# Design review: a helical minibinder for an Fe/B12 periplasmic-binding protein

The starting design was a 69-residue minibinder that laid two helices against a mostly helical surface of its target, the Fe/B12 periplasmic-binding domain-containing protein from Chroogloeocystis siderophila.

Target sequence, possibly one domain of the protein: MGKTCVPLNPQRVVTIDPFSLENVLAFGIQPVGVAASSDWLEDRDYLRDSLLNIETVGDFTQPSLEKILTLKPDLILGLTEDKKIYSQLMQIAPTILFDFASSGQWKDILMHNAETLGMTDVANQLMMAYSEALLKVE

Starting binder sequence: MKLNKQDRKDMAEFIEELRSALQEKALEAKAAGDSREEIEEKVLELLMSRLARFMNGLHRRVKKREAAQ

A model of the two together, with the target as the first chain:
């Protein structure tokens, strides 16, 4: 849909889906707000230390635009499933919606992030592990 | 980021454990009658969750080690 100019060095990131949250955490970014249910967060004890002072802004199915606006993010990350509120999100901050469901985009994102960390061998091994698992159920 | 020998060993162990976990998840989802698309999604969800846990811990350990120098 619309292209978004992304800040080169975002400081106040809000994630509104679990893939975006886990992706930014894997690459060392601490979001200021997350849309996540309490049940989802409780199942992931490692997040308590990482998410100190993080505001919840609704849950994955109903992100709270009011709470997101209050946080004054400089970048919002979500999935194309959130496209119905895309224009409202863009009124708050630059917004990127990822399409993980179309089967390839997550690989490109993983490889790009791994290149910035000097970990392309790890990314290749992760993608091989994924492929091997799917071969088991062909 | 700067990884020491222990970090690389931890990463190798993580990857081997992940390979097994993803295969287990795929077989479990297949046995539950999930569609191919559902299986792909559940395996990816597990991959991302385990990666996030491992890398978040790794980033924090490396950051702590560098601050102590």
């Amino acid at each position: 849909m619309g292209k978004t100019c992304v800040p080169l060095n975002p400081q106040r990131v809000v994630t509104i889906d679990p893939f975006s949250l886990e992706n930014v955490l894997a690459f060392g970014i601490q979001p200021v707000g997350v849309a996540a249910s309490s049940d989802w967060l409780e199942d992931r004890d490692y997040l308590r230390d990482s998410l100190l002072n993080i505001e919840t802004v609704g849950d994955f199915t109903q992100p709270s635009l009011e709470k997101i606006l209050t946080l004054k993010p400089d970048l919002i990350l979500g999935l194309t499933e959130d496209k119905k509120i895309y224009s409202q999100l863009m009124q708050i901050a630059p917004t990127i919606l990822f399409d993980f469901a179309s089967s390839g985009q997550w690989k490109d994102i993983l490889m790009h992030n791994a290149e910035t960390l000097g970990m392309t061998d790890v990314a290749n091994q992760l993608m091989m592990a994924y492929s091997e698992a799917l071969l088991k159920v062909e | 980021m700067k990884l020491n020998k222990q970090d690389r060993k931890d990463m190798a162990e993580f990857i081997e454990e992940l390979r097994s976990a993803l295969q287990e998840k795929a077989l479990e989802a297949k046995a539950a009658g999930d569609s191919r698309e559902e299986i792909e999604e559940k395996v990816l969800e597990l991959l991302m969750s385990r990666l996030a846990r491992f890398m978040n811990g790794l980033h924090r350990r490396v950051k702590k080690r560098e601050a102590a120098q």

The binder's first helix followed the target's C-terminal helix from Gln125 to Val137, with binder Arg19 forming a salt bridge to target Glu132. The second helix began beside target Leu134, ran hydrophobic side chains past target Tyr130, Trp106 and Leu126, and continued to a more polar patch around target Asp45, Tyr46 and Ser50.

All structures and outcomes here come from computer predictions of the complex, not from measurements. Each variant was made from the best design so far, called the template, and compared with it. Edits always refer to binder residues.

## Leu22→Ile + Ser49→Gly

For the Leu22→Ile + Ser49→Gly variant, the predicted strength of binding shrank. In the first helix, Ile22 kept leucine's contact with target Ala129 and added Ala133. In the second, Ser49 had only grazed the target, as did glycine, but nearby binder Ala52 and Arg53 lost their packing against target Tyr46, and Arg53 lost its salt bridge to target Asp45. Glycine may have loosened the helix there, although neither edit was tested alone. Both were dropped.

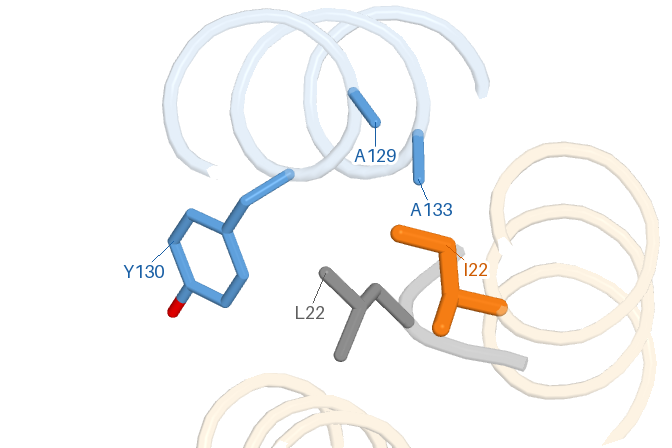
Leu22→Ile beside target Ala129, Tyr130 and Ala133, with the old side chain in gray, the new one in orange and target residues in blue. Throughout, dashed lines are the polar contacts of just the one model drawn; the discussion ignores those that don't recur across predictions.

## Arg19→Leu + Leu47→Tyr

The binder with Arg19→Leu + Leu47→Tyr was predicted to underperform the template by a wide margin. Arg19 had lain against target Ala129 and paired with Glu132, while Leu47, in the second helix, had rested on target Tyr130. The variant could not be placed reliably on the target, so its contacts are unknown. Leucine cannot form the salt bridge, and tyrosine may have been too bulky for its site. The template stayed as it was.

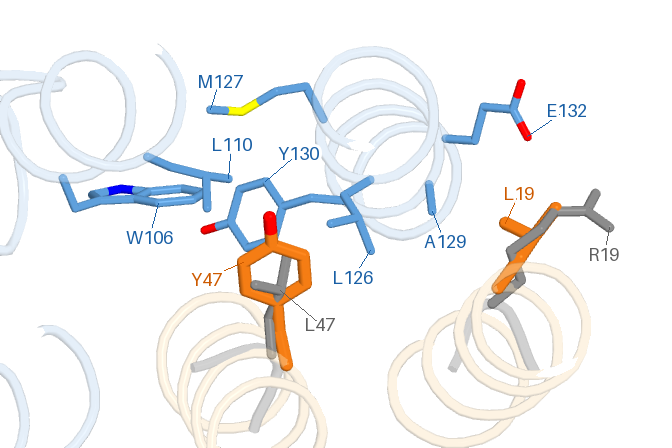
Arg19→Leu + Leu47→Tyr, shown with target Trp106, Leu126, Ala129, Tyr130 and Glu132.

## Lys30→Met + Arg53→Glu

Lys30→Met + Arg53→Glu yielded a binder expected to grip the target about as firmly as the template did. Methionine lay against target Val137 as lysine had, suggesting that this first-helix contact relied on the hydrocarbon part of the side chain. Glu53 gave up the salt bridge to target Asp45 but stayed against Tyr46. That bridge therefore appeared dispensable, unless one edit offset the other. Neither was kept.

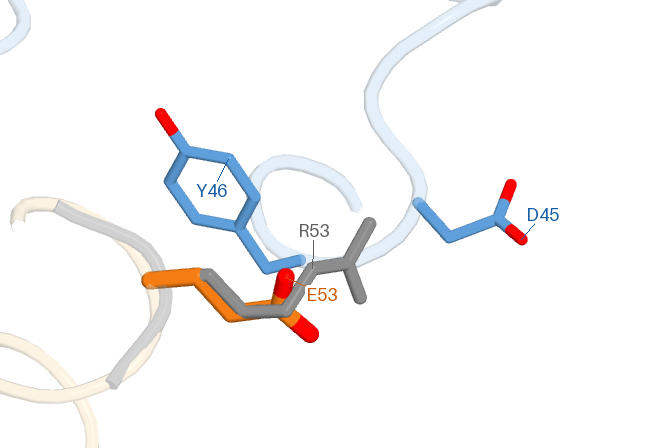
Arg53→Glu next to target Asp45 and Tyr46.

## Ala26→Asn + Ser49→Ala

For the Ala26→Asn + Ser49→Ala variant, computed binding strength fell. Binder Ala26, in the first helix, had nestled against target Ala133 and Val137. Asparagine hydrogen-bonded to the backbone of Ala133 but left Val137, as did binder Leu27 and Lys30, so the larger, polar side chain may have pushed this end of the helix away. Ala49, like serine, made only glancing contact. The edits were discarded.

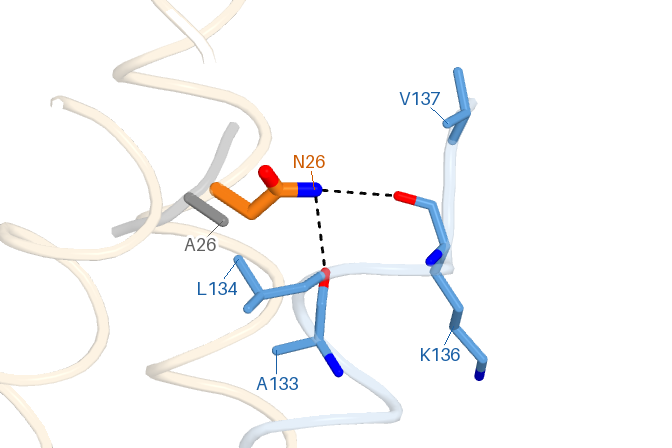
Ala26→Asn among target Ala133, Leu134, Lys136 and Val137.

## Leu44→Phe

The binder with Leu44→Phe fell short of the template in predicted binding. Leucine, in the second helix, had touched target Trp106, and phenylalanine reached Phe100 and Tyr130 as well. Farther along, however, binder Ala52 lost target Tyr46 and binder His59 stopped packing against target Gly28. The ring may have gained its aromatic neighbours at the cost of the helix's overall seating. Leu44 was retained.

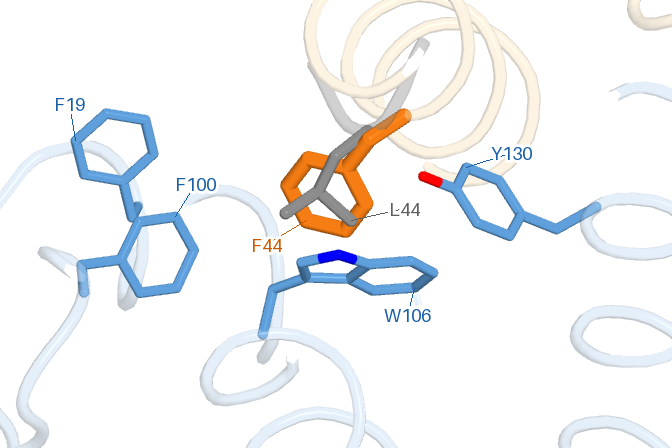
Leu44→Phe with target Phe19, Phe100, Trp106 and Tyr130.

## Leu22→Lys + Ala26→Gly

Leu22→Lys + Ala26→Gly produced a binder predicted to hold the target far less firmly than the template. The original residues had presented a nonpolar face to target Ala129, Ala133 and Val137. No dependable arrangement of the new complex emerged. A charge on that face, or the loss of alanine's methyl group and helix-forming tendency, could account for the result. Neither edit went forward.

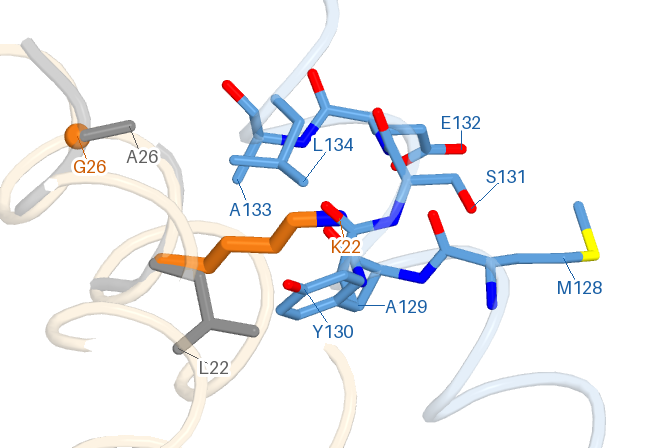
Leu22→Lys + Ala26→Gly, overlaid on the template's pose, beside the target stretch from Met128 to Leu134.

## Ala52→Ile

For the Ala52→Ile variant, modelled binding strength persisted at about the template's level. Alanine, in the second helix, had touched target Glu22 and Tyr46, and isoleucine extended to target Ala26 and Leu47 too. Meanwhile, binder Met55 lost target Ala26, and binder His59 lost its hydrogen bond to the backbone of target Gly28. Gains and losses may have cancelled, and the template was unchanged.

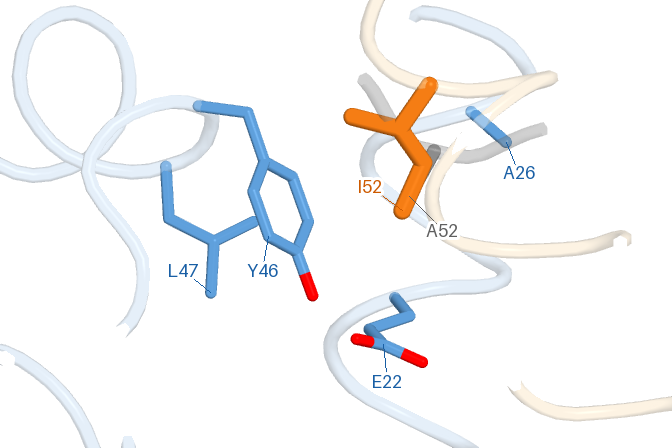
Ala52→Ile amid target Glu22, Ala26, Tyr46 and Leu47.

## Leu27→Asp + Glu40→Trp

The binder with Leu27→Asp + Glu40→Trp roughly matched the template in predicted binding. Position 27 traded nonpolar contact with target Val137 for a salt bridge to Lys136. Early in the second helix, Trp40 kept glutamate's contact with target Leu134 and added a backbone hydrogen bond to Tyr130. Possibly offsetting this, binder Arg36 lost its hydrogen bond to target Leu134, and binder Ile39 left target Val137. The pair was not adopted.

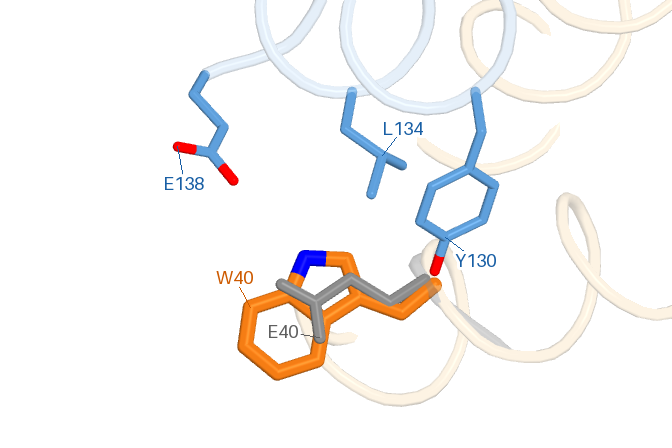
Glu40→Trp near target Tyr130, Leu134 and Glu138.

## Asn56→His

Asn56→His yielded a binder predicted to grip the target more firmly than the template. Asparagine, late in the second helix, had hydrogen-bonded to target Ser50. Histidine preserved that bond and also settled against target Tyr46 and Leu47. Its ring offers both polar atoms and a flat surface, which probably suited this mixed patch. The variant became the template.

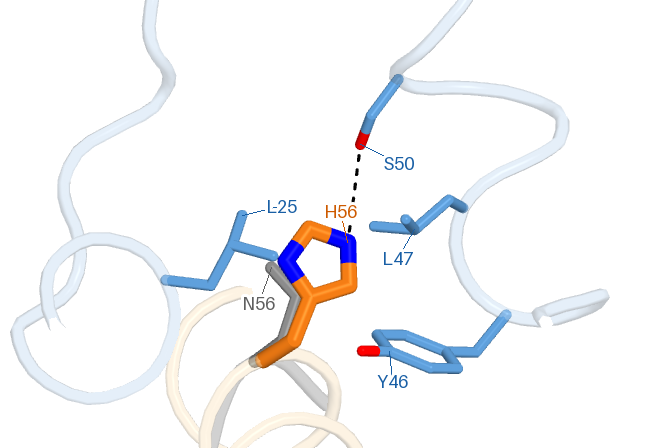
Asn56→His with target Leu25, Tyr46, Leu47 and Ser50.

## Leu27→Glu + Glu40→Ala + His56→Asn

For the Leu27→Glu + Glu40→Ala + His56→Asn variant, predicted binding strength dropped sharply. Asn56 hydrogen-bonded to target Ser50 and the backbone of Tyr46 but lacked histidine's packing. Glu27 left target Val137 to pair with Lys136, Ala40 still touched target Leu134, and binder Arg36 lost its hydrogen bond to that residue. Removing histidine probably explained part of the loss, though its size suggests that the other edits contributed. The template kept His56, Leu27 and Glu40.

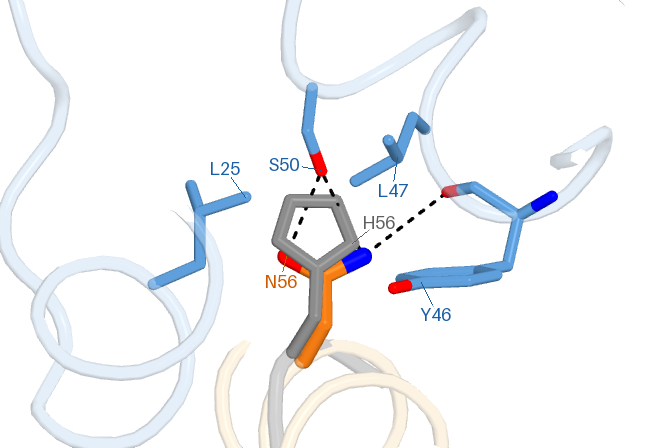
His56→Asn beside target Leu25, Tyr46, Leu47 and Ser50.

## Leu47→Met + Ala52→Ile + Arg60→Gln

The binder with Leu47→Met + Ala52→Ile + Arg60→Gln was predicted to outbind the template. Binder Leu47 had touched target Trp106 and Tyr130, whereas flexible methionine lay against Trp106 and Leu126. Binder Ala52 had touched only target Glu22 in this template, and isoleucine added target Leu25, Ala26, Tyr46 and Leu47. Gln60 surrendered arginine's salt bridge to target Asp49 and found no lasting partner.

Better hydrophobic filling plausibly outweighed the lost bridge. Since Ala52→Ile alone had made little difference in the starting design, the gain could not be assigned to it or to either companion. All three edits entered the template.

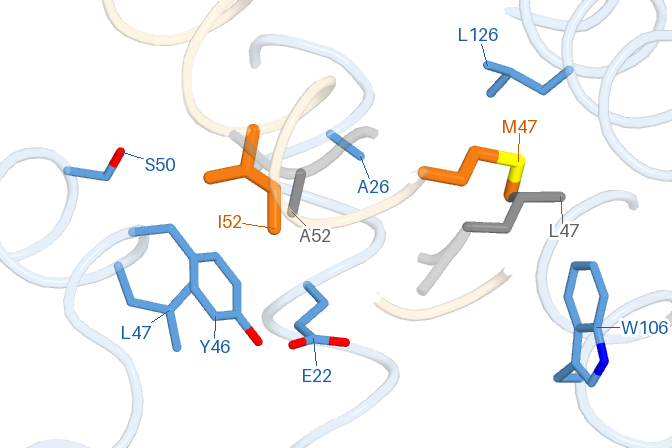
Leu47→Met + Ala52→Ile with target Glu22, Ala26, Tyr46, Leu47, Trp106 and Leu126.

## Ala26→Glu + Lys30→Arg + Arg53→Ser

Ala26→Glu + Lys30→Arg + Arg53→Ser gave a binder expected to hold the target much less firmly than the template. Glu26 touched target Ala133 but not Val137, Arg30 made no stable contact, and binder Leu27 came away from target Lys136 and Val137. As with asparagine, a larger polar residue at position 26 seemed to unseat this part of the first helix. Ser53 also lost the bridge to target Asp45 and only brushed Tyr46. None of the edits was kept.

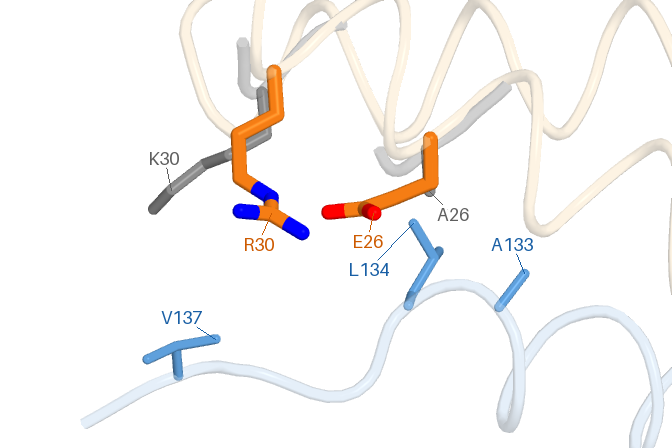
Ala26→Glu + Lys30→Arg alongside target Ala133, Leu134 and Val137.

## Leu18→Tyr + Arg36→Glu

For the Leu18→Tyr + Arg36→Glu variant, computed binding strength declined. In the first helix, Tyr18 rested on target Leu126, which leucine had scarcely reached. Arg36, in the second, had packed against target Leu134 and hydrogen-bonded to its backbone, whereas glutamate made no consistent contact. Glutamate cannot donate that bond and may have been repelled by target Glu138, though a cost from tyrosine could not be excluded. The template stood.

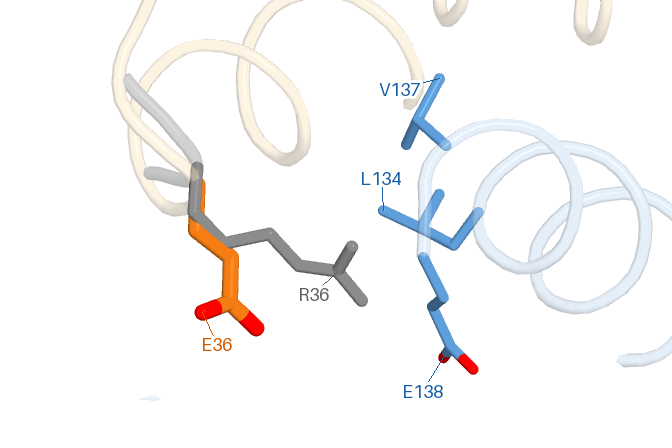
Arg36→Glu near target Leu134, Val137 and Glu138.

## Lys30→Glu + Arg36→His + Met47→Phe

The binder with Lys30→Glu + Arg36→His + Met47→Phe lagged far behind the template in predicted binding. Glu30 still touched target Val137, but the shorter His36 lost arginine's hold on target Leu134 and merely skimmed Glu138. Phe47 added target Leu110 and Tyr130 to methionine's contacts. Either that packing failed to offset the other edits or the rigid ring itself fitted poorly. All three were set aside.

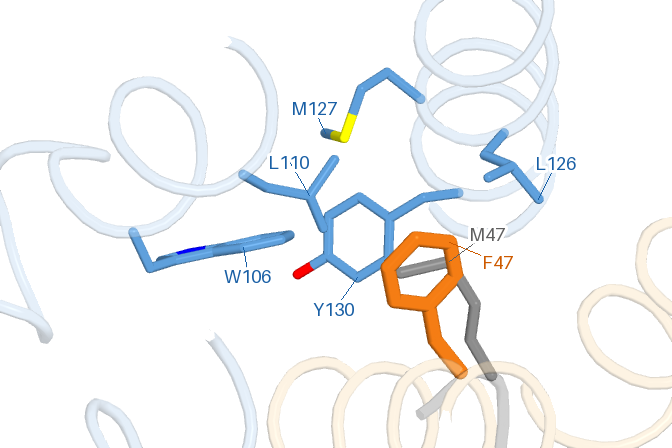
Met47→Phe among target Trp106, Leu110, Leu126, Met127 and Tyr130.

## Ile15→Met + His59→Arg

Ile15→Met + His59→Arg yielded a binder modelled as gripping the target more firmly than the template. In the first helix, Met15 packed against target Gln125 and Leu126, which isoleucine had hardly reached. Late in the second, His59 had by now come to rest on target Gln30, and arginine kept that contact while adding a hydrogen bond. Longer reach may have helped at either site. Both edits were carried into the template.

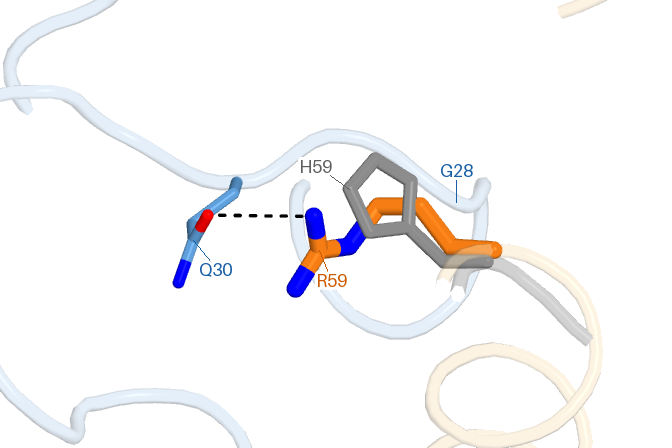
His59→Arg beside target Gly28 and Gln30.

## Ala26→Met + Met47→Glu

For the Ala26→Met + Met47→Glu variant, predicted binding strength shrank greatly. Glu47 stayed against target Leu126 but lost Trp106, and a charge in these hydrophobic surroundings was probably costly. Met26 added target Tyr130 and Leu134 to alanine's contacts, yet binder Arg36 lost its hydrogen bond to target Leu134 and binder Ile39 left target Val137, which may reflect crowding. The variant was discarded.

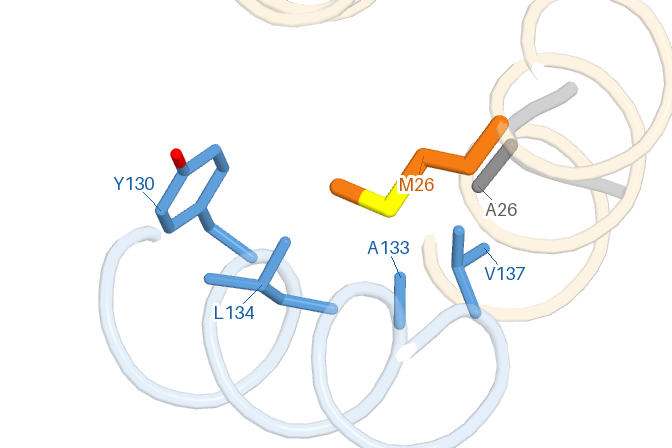
Ala26→Met with target Tyr130, Ala133, Leu134 and Val137.

## The final design

The best design carried Ile15→Met + Leu47→Met + Ala52→Ile + Asn56→His + His59→Arg + Arg60→Gln. It was predicted to bind far better than the starting design, and its interface was modelled with confidence.

Final binder sequence: MKLNKQDRKDMAEFMEELRSALQEKALEAKAAGDSREEIEEKVLELMMSRLIRFMHGLRQRVKKREAAQ

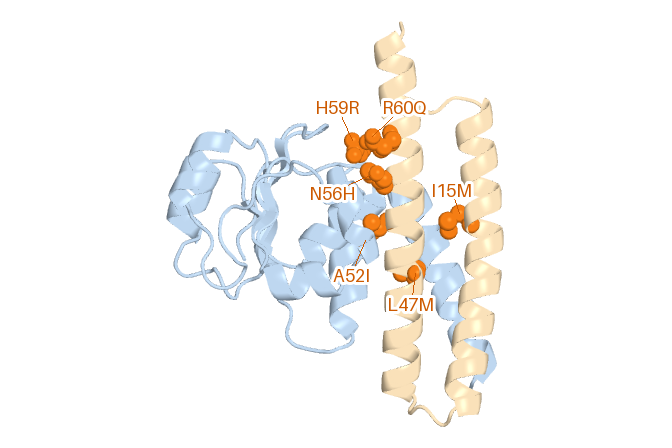
The whole final complex, with the target in pale blue, the binder in pale orange and side chains that differ from the start as orange spheres.

## What this target wants from a binder

The predictions favored a second helix with a nonpolar, aliphatic centre: binder Leu44 and Met47 against target Trp106, Met47 and Leu51 against target Leu126, and Ile52 between target Glu22 and Tyr46. Beyond it, they favored side chains that both pack and hydrogen-bond, namely His56 at target Ser50 and Arg59 at target Gln30. Only His56 was shown to help as a single edit.

Along the target's C-terminal helix, the favored design placed binder Met15 against target Gln125 and Leu126, binder Arg19 at target Glu132, and binder Leu22 and Ala26 along target Ala129, Ala133 and Val137. Alanine appeared to be the best fit at binder position 26, and a long hydrogen-bond donor, arginine, at 36. Every variant replacing either fared worse, though always with other edits present.

The predictions argued against phenylalanine at binder position 44 and, less directly, against aromatic or acidic residues at 47, lysine at 22 and glycine within the helices. Salt bridges to target Asp45 and Asp49 appeared expendable. Extra contacts at an edited residue were a poor guide to predicted binding, because they often came with losses elsewhere along the helices.